The target was the Wadjet protein JetD C-terminal domain-containing protein, from bacteria.

Target sequence: MVIFGRGYHFEHWKNCTWLQKVDLRYWGDLDTHGFRILDQFRMIFPHTTSFLMDRNTLMQHEISWGDEPKPTTVELARLTPDEAVLYDDLRFNRIRRNLRLEQEFIRFGKIEEAVACI

Starting nanobody, numbered sequentially along the chain: QVQLVESGGGLVQPGGSLRLSCAASGFTGSIFAMGWYRQAPGKQRELVARFYTDRPNYYADSVKGRFTISGDNAKNTVYLQMNSLKPEDTAVYYCNARASSPSNPYTSDKYWGQGTQVTVSS

Computed backbone of the complex, before any changes:
Amino acid sequence: MVIFGRGYHFEHWKNCTWLQKVDLRYWGDLDTHGFRILDQFRMIFPHTTSFLMDRNTLMQHEISWGDEPKPTTVELARLTPDEAVLYDDLRFNRIRRNLRLEQEFIRFGKIEEAVACI
Amino acid sequence: QVQLVESGGGLVQPGGSLRLSCAASGFTGSIFAMGWYRQAPGKQRELVARFYTDRPNYYADSVKGRFTISGDNAKNTVYLQMNSLKPEDTAVYYCNARASSPSNPYTSDKYWGQGTQVTVSS
Repeated sequence: MVIFGRGYHFEHWKNCTWLQKVDLRYWGDLDTHGFRILDQFRMIFPHTTSFLMDRNTLMQHEISWGDEPKPTTVELARLTPDEAVLYDDLRFNRIRRNLRLEQEFIRFGKIEEAVACI
Repeated sequence: QVQLVESGGGLVQPGGSLRLSCAASGFTGSIFAMGWYRQAPGKQRELVARFYTDRPNYYADSVKGRFTISGDNAKNTVYLQMNSLKPEDTAVYYCNARASSPSNPYTSDKYWGQGTQVTVSS
């Protein structure tokens, strides 16, 4: 299992063929940009699953909710049904205006840009 | 074959009403949202309204209070009642459907209709 977090330059990994065969997960902020990055990951690694970016995680952490500075409303195609509905809830402010939940462990699993793929 | 069939477009005077219909067929996954987008000449396509199976509907600010979206999940059909139409509502209206993807659990499918013209002119 490989977990990518925010701040990774996934362009360095796009030619890494062994990543196509592993349990690959993305753990980003629960906000509109976090889902946009997940969509971008799935363009290269279609089997990427989200990690702790679900409705239960969001609702169980209400005391940690914050405001996303510059949310996006762009259409995203590469989301599961549950992810697409949650992304709509975030981008359409159905729960709270500019809602985000930052993942305090997003620096876990630093996928090291120093690990080169040939 | 996935097919979205739109109807109900046409020419109407300002202040008039139209009702758009869209019927979806041929899906292998479950539809979880259907909606209407519109595109005026020289403009980007924009979301007008979206019907969800288990959550409140969405409306763009420009149409709130004038347009009503409704749907029948058992029939895979969505309707857009457009009241108090204005010249700026003139556009091609596209039906859109989102459905689960049985062959790819990591994504969902997006389908478009061919579009129906709505023209609001005196």

All structures and outcomes here were computed, not measured, with each effect drawn from a comparison of predicted interfaces.

The R50K/Y58Q/Y106W variant's predicted affinity was about that of its parent, the starting nanobody, which was kept. In CDR2, Lys50 retained arginine's salt bridge to target Asp88 but lost the one to Glu75, while Gln58 added a hydrogen bond to the target's Phe92 backbone. In CDR3, Trp106 lay against target Pro46, His47 and Thr49, as tyrosine had. Gains and losses may have cancelled.

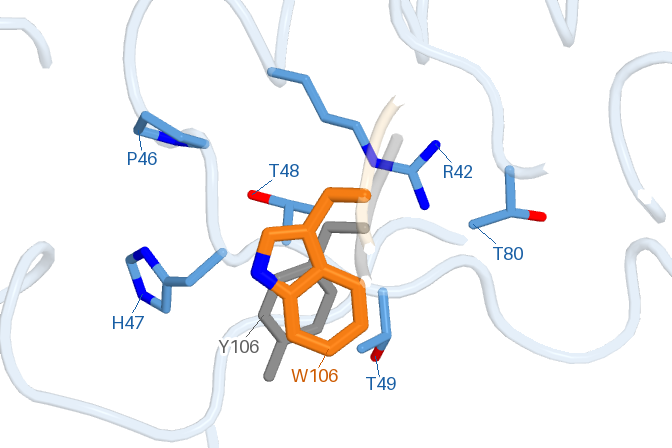
Y106W near target Pro46, His47 and Thr49, with the old side chain gray, the new one orange and target residues blue. The close-ups each come from a single predicted structure, whose polar contacts are dashed; a bond that most other predictions lack is treated as absent in the text.

F32Y/R98G, applied to the parent, yielded a looser predicted binder with no reliable pose. Phe32 in CDR1 had rested on target Pro81, Ala84 and Val85, a nonpolar patch that may not suit a hydroxyl. Arg98 had only grazed the target, but glycine could have made CDR3 floppier.

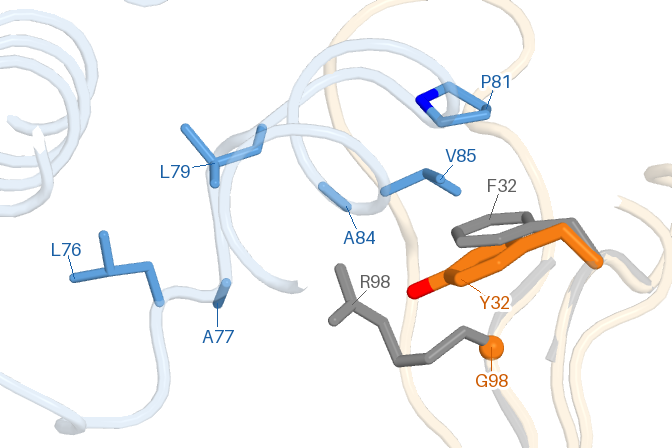
F32Y/R98G laid onto the parent's pose, near target Leu76, Pro81, Ala84 and Val85.

With Y52E/R55F, the modelled hold loosened sharply, and the binder could not be placed with confidence. Its Tyr52 had hydrogen-bonded to target Asp88 and Arg94, and its Arg55 had paired with target Asp89. Losing that salt bridge while bringing a carboxylate near Asp88 was plausibly costly.

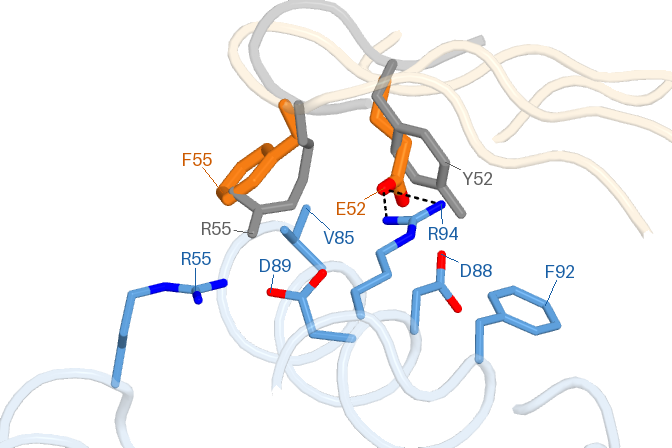
Y52E/R55F near target Val85, Asp88, Asp89 and Arg94.

Y52V/Y58W/S108I was predicted to grip less firmly than the parent, and its pose was uncertain. Valine could not supply Tyr52's hydrogen bonds. The variant also enlarged Tyr58, which lay on target Phe92, and replaced Ser108, which bonded to the target's Leu79 backbone, so the cause stayed open.

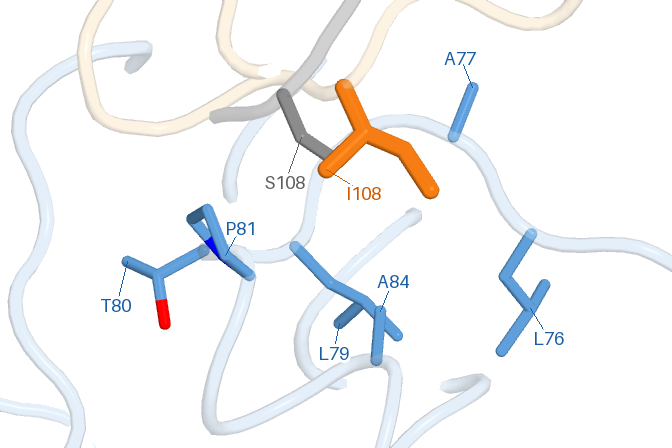
S108I near target Ala77, Leu79, Pro81 and Ala84.

Versus the parent, R55Y/Y106N/S108F bound far better in the model and became the new parent. Tyr55 gave up the salt bridge to target Asp89 but removed a positive charge near target Arg55 and Arg94, packing against that Arg55 and Val85. Asn106 traded ring packing for hydrogen bonds to the target backbone at Pro46, Thr48 and Leu79. Phe108 covered target Ala77, Leu79 and Ala84, nonpolar surface that serine could hardly bury. Any of these could have contributed.

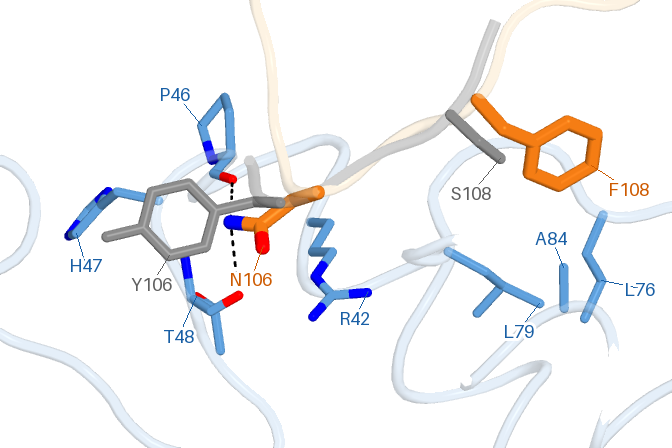
Y106N/S108F near target Arg42, Pro46, Thr48, Leu79 and Ala84.

Y52H/Y55K appeared unfavorable to predicted binding. His52 hydrogen-bonded to target Asp88 and Arg94 but lacked tyrosine's contact with Val85. Lys55 put a positive charge back beside the target's Arg55, a likely source of repulsion.

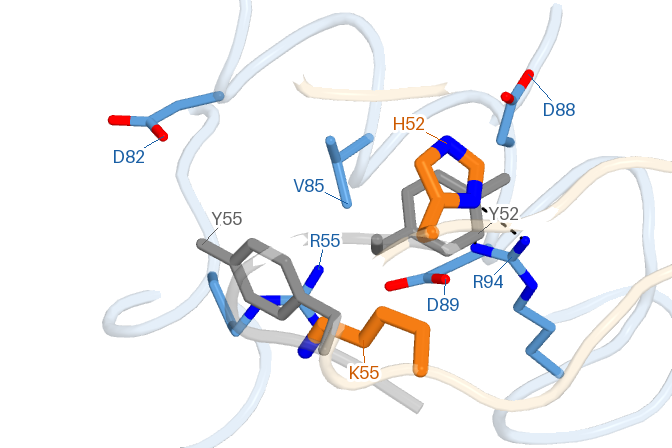
Y52H/Y55K near target Arg55, Val85, Asp88 and Arg94.

The P56Q/N106E variant's computed affinity was far below the parent's, and no dependable pose emerged. The binder's Pro56 had bonded through its backbone to target Arg94 and may have stiffened CDR2. Unlike Asn106, a glutamate side chain could not donate hydrogen bonds to the target's backbone carbonyls.

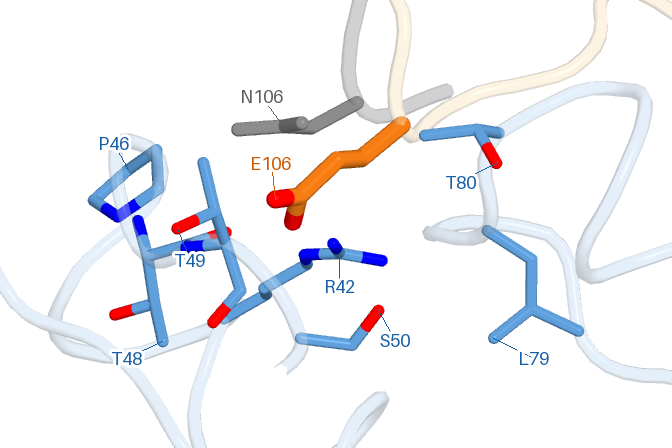
N106E laid onto the parent's pose, near target Arg42, Pro46, Thr48 and Leu79.

F32Y/P56T yielded a much looser binder in the prediction. Tyr32 still touched target Pro81 and Val85 but no longer Ala84, and Thr56 preserved the backbone bond to target Arg94. These small contact changes did not explain so large a drop, though both substitutions recalled earlier losses at the same positions.

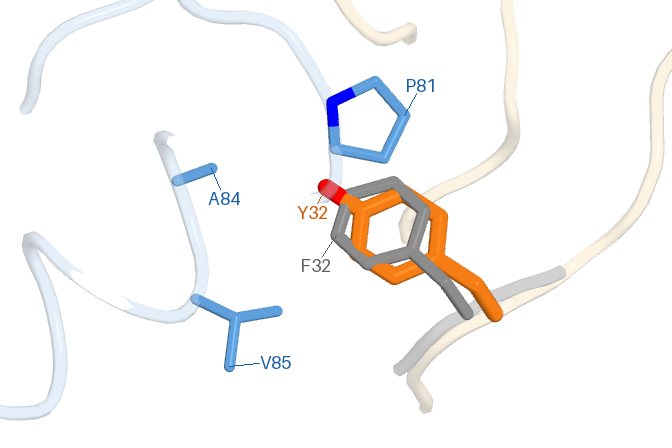
F32Y near target Pro81, Ala84 and Val85.

With N57P/Y58N, the predicted hold tightened, and this variant became the parent. Asn58 kept tyrosine's contacts with target Phe92 and Arg94, added packing on Asp88 and hydrogen-bonded to Asp89, suggesting that a small amide suited this acidic spot. Pro57, like the asparagine before it, only brushed target Arg94, but may have steadied the loop. Nearby, the binder's Tyr55 gained a hydrogen bond to target Asp82.

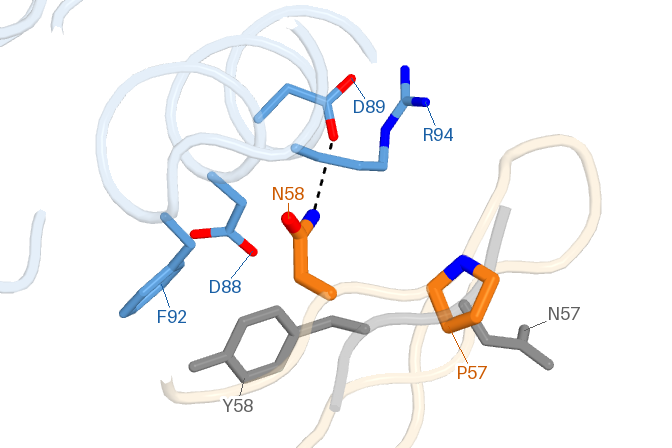
N57P/Y58N near target Asp88, Asp89, Phe92 and Arg94.

Y52D/Y55F/F108I was expected to grip far less firmly than the parent, with no settled binding geometry. It removed the hydroxyls through which Tyr52 and Tyr55 bonded to target Asp88 and Asp82, and again brought an acid toward Asp88. Isoleucine may also have covered target Ala77, Leu79 and Ala84 less well than Phe108.

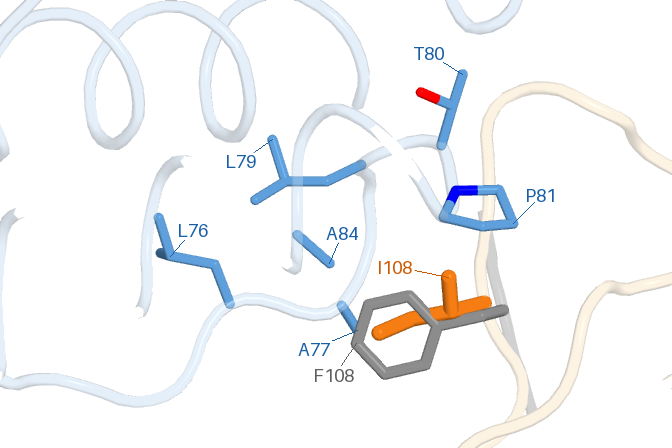
F108I near target Ala77, Leu79 and Ala84.

Versus the parent, R98F/N106W/F108A bound far worse in the model, which could not position it reliably. The binder's Arg98 by now formed salt bridges with target Glu75 and Asp88, which phenylalanine could not replace. Asn106's amide and Phe108's ring were removed too, so CDR3 probably lost several anchors together.

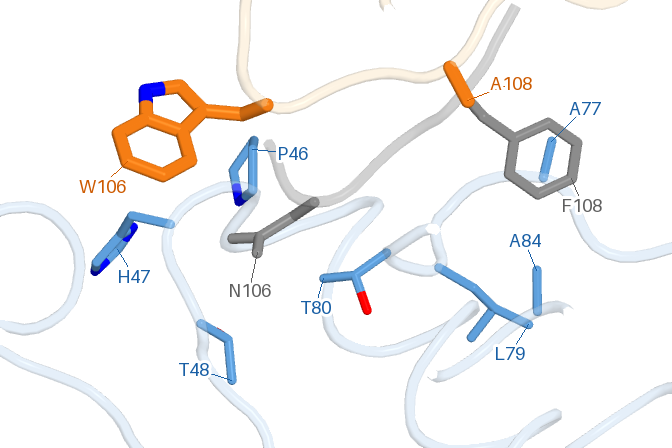
N106W/F108A laid onto the parent's pose, near target Pro46, Thr48, Leu79 and Ala84.

F32M/Y59L/R98S appeared strongly unfavorable to computed binding and left the pose unresolved. Ser98 lacked the charge to pair with target Glu75 and Asp88, and flexible Met32 may have fitted the target's Pro81 patch less well than a ring. The binder's Tyr59 had made only glancing contact with target Phe92.

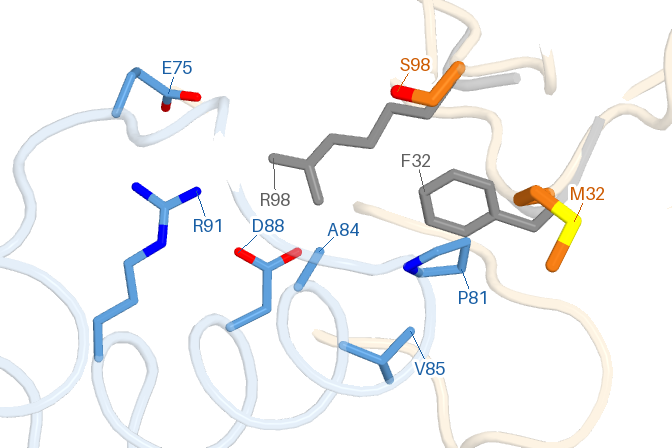
F32M/R98S laid onto the parent's pose, near target Glu75, Pro81, Val85 and Asp88.

The N58G/Y59F/P105A variant's predicted affinity was much lower than the parent's. Gly58 lost the hydrogen bond to target Asp89 and the packing on Asp88 and Arg94, and scarcely reached Phe92. Binder positions 59 and 105 stayed marginal before and after, which pointed to Asn58's removal as the likeliest cause.

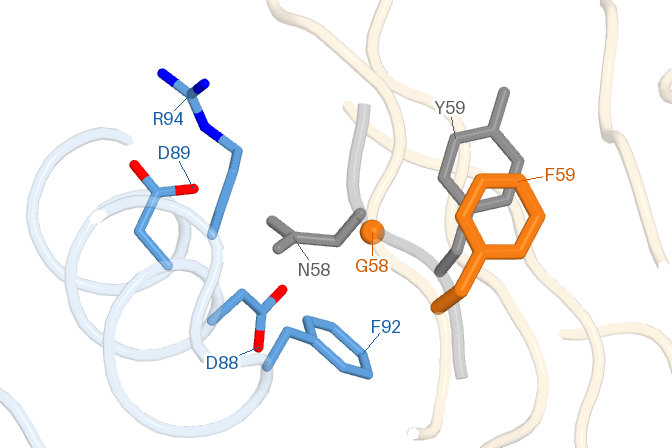
N58G/Y59F near target Asp88, Asp89, Phe92 and Arg94.

Y55A/N104E/P105H yielded a binder about equivalent to the parent in the prediction, and the parent was retained. Ala55 gave up tyrosine's packing on target Arg55 and its bond to Asp82, and only skimmed Val85. Binder positions 104 and 105 had little contact either way. The ring at 55 thus seemed dispensable.

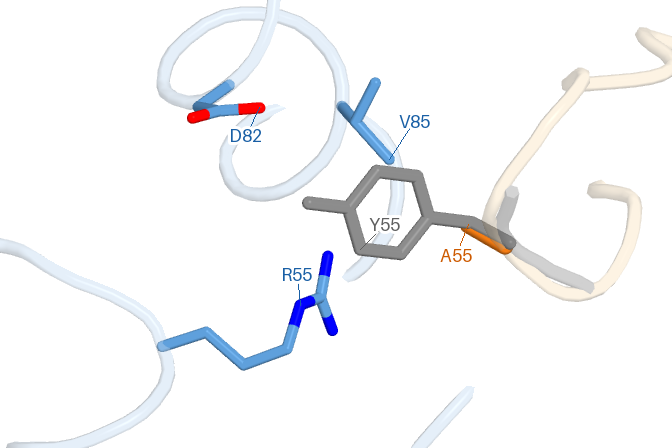
Y55A near target Arg55, Asp82 and Val85.

With F32I/Y55L/P105V, the modelled hold weakened greatly, and no trustworthy pose was found. Because binder positions 55 and 105 had just tolerated other changes, suspicion fell on Ile32, whose branched shape may have matched target Pro81, Ala84 and Val85 poorly. Leu55 or Val105 could still have contributed.

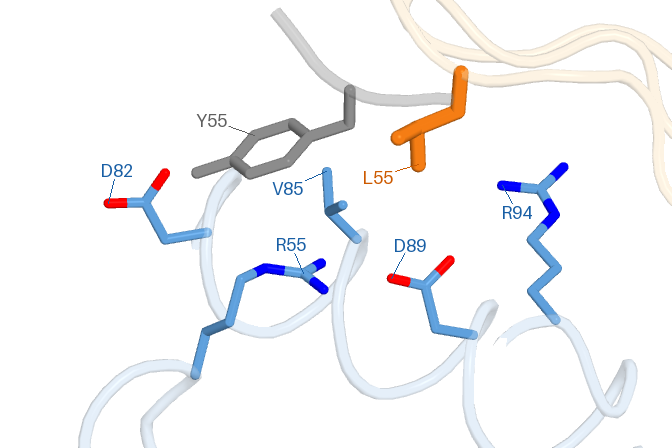
Y55L near target Arg55, Asp82, Val85 and Asp89.

R50E/P57W/N106W was predicted to grip far less firmly than the parent, and its placement was uncertain. Glu50 reversed the charge that had paired with target Asp88, probably turning attraction into repulsion. Trp57 removed a proline from CDR2. Trp106 had been tolerated in place of tyrosine, but here it displaced an amide bonded to the target backbone.

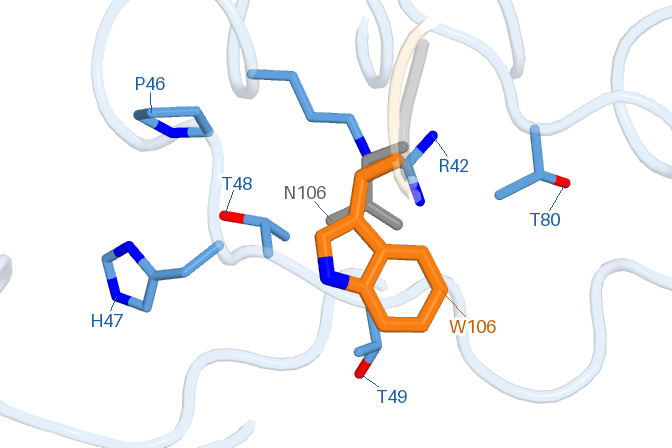
N106W near target Arg42, Pro46, His47 and Thr48.

Versus the parent, G29S/Y55N bound better in the model and was carried forward. Asn55 kept the contact with target Val85, left target Arg55 and exchanged the hydrogen bond to Asp82 for one to Asp89. It thus reached the starting arginine's acidic partner without a positive charge, a plausible advantage. Binder position 29 made no lasting contact as glycine or serine, though an indirect effect remained possible.

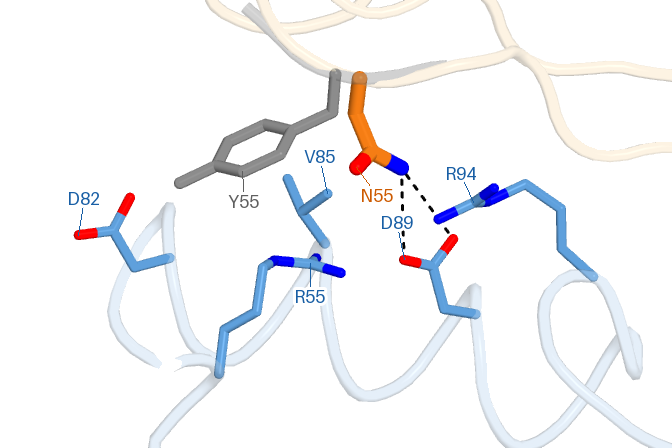
Y55N near target Arg55, Asp82, Val85 and Asp89.

This variant was the best overall, with a confidently modelled interface and far better predicted binding than the start. It carried G29S/R55N/N57P/Y58N/Y106N/S108F.

Final sequence: QVQLVESGGGLVQPGGSLRLSCAASGFTSSIFAMGWYRQAPGKQRELVARFYTDNPPNYADSVKGRFTISGDNAKNTVYLQMNSLKPEDTAVYYCNARASSPSNPNTFDKYWGQGTQVTVSS

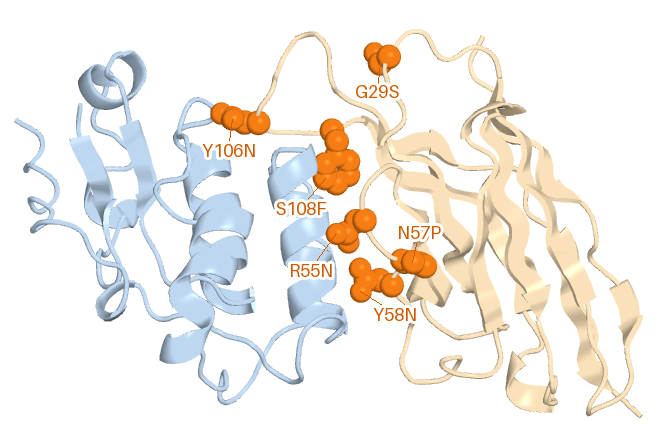
The final complex, with the target pale blue, the binder pale orange and side chains that differ from the start as orange spheres.

No substitution was tested alone, so preferences at single positions remained inferences. The predictions favored phenylalanine at binder positions 32 and 108, over the target's nonpolar Ala77, Pro81, Ala84 and Val85. Around target Glu75, Asp88 and Asp89, they favored positive charges at binder positions 50 and 98, tyrosine at 52, and small neutral amides at 55 and 58, with prolines at 56 and 57. Asparagine at 106 suited the target backbone at Pro46 and Thr48. Framework Tyr37 and Leu47, never varied, met target Glu75 and Phe92.

The predictions argued against acids at binder positions 50, 52 or 106, a positive charge at 55 beside the target's Arg55, glycine at 58, and any tested replacement of Phe32, Tyr52, Pro56 or Arg98.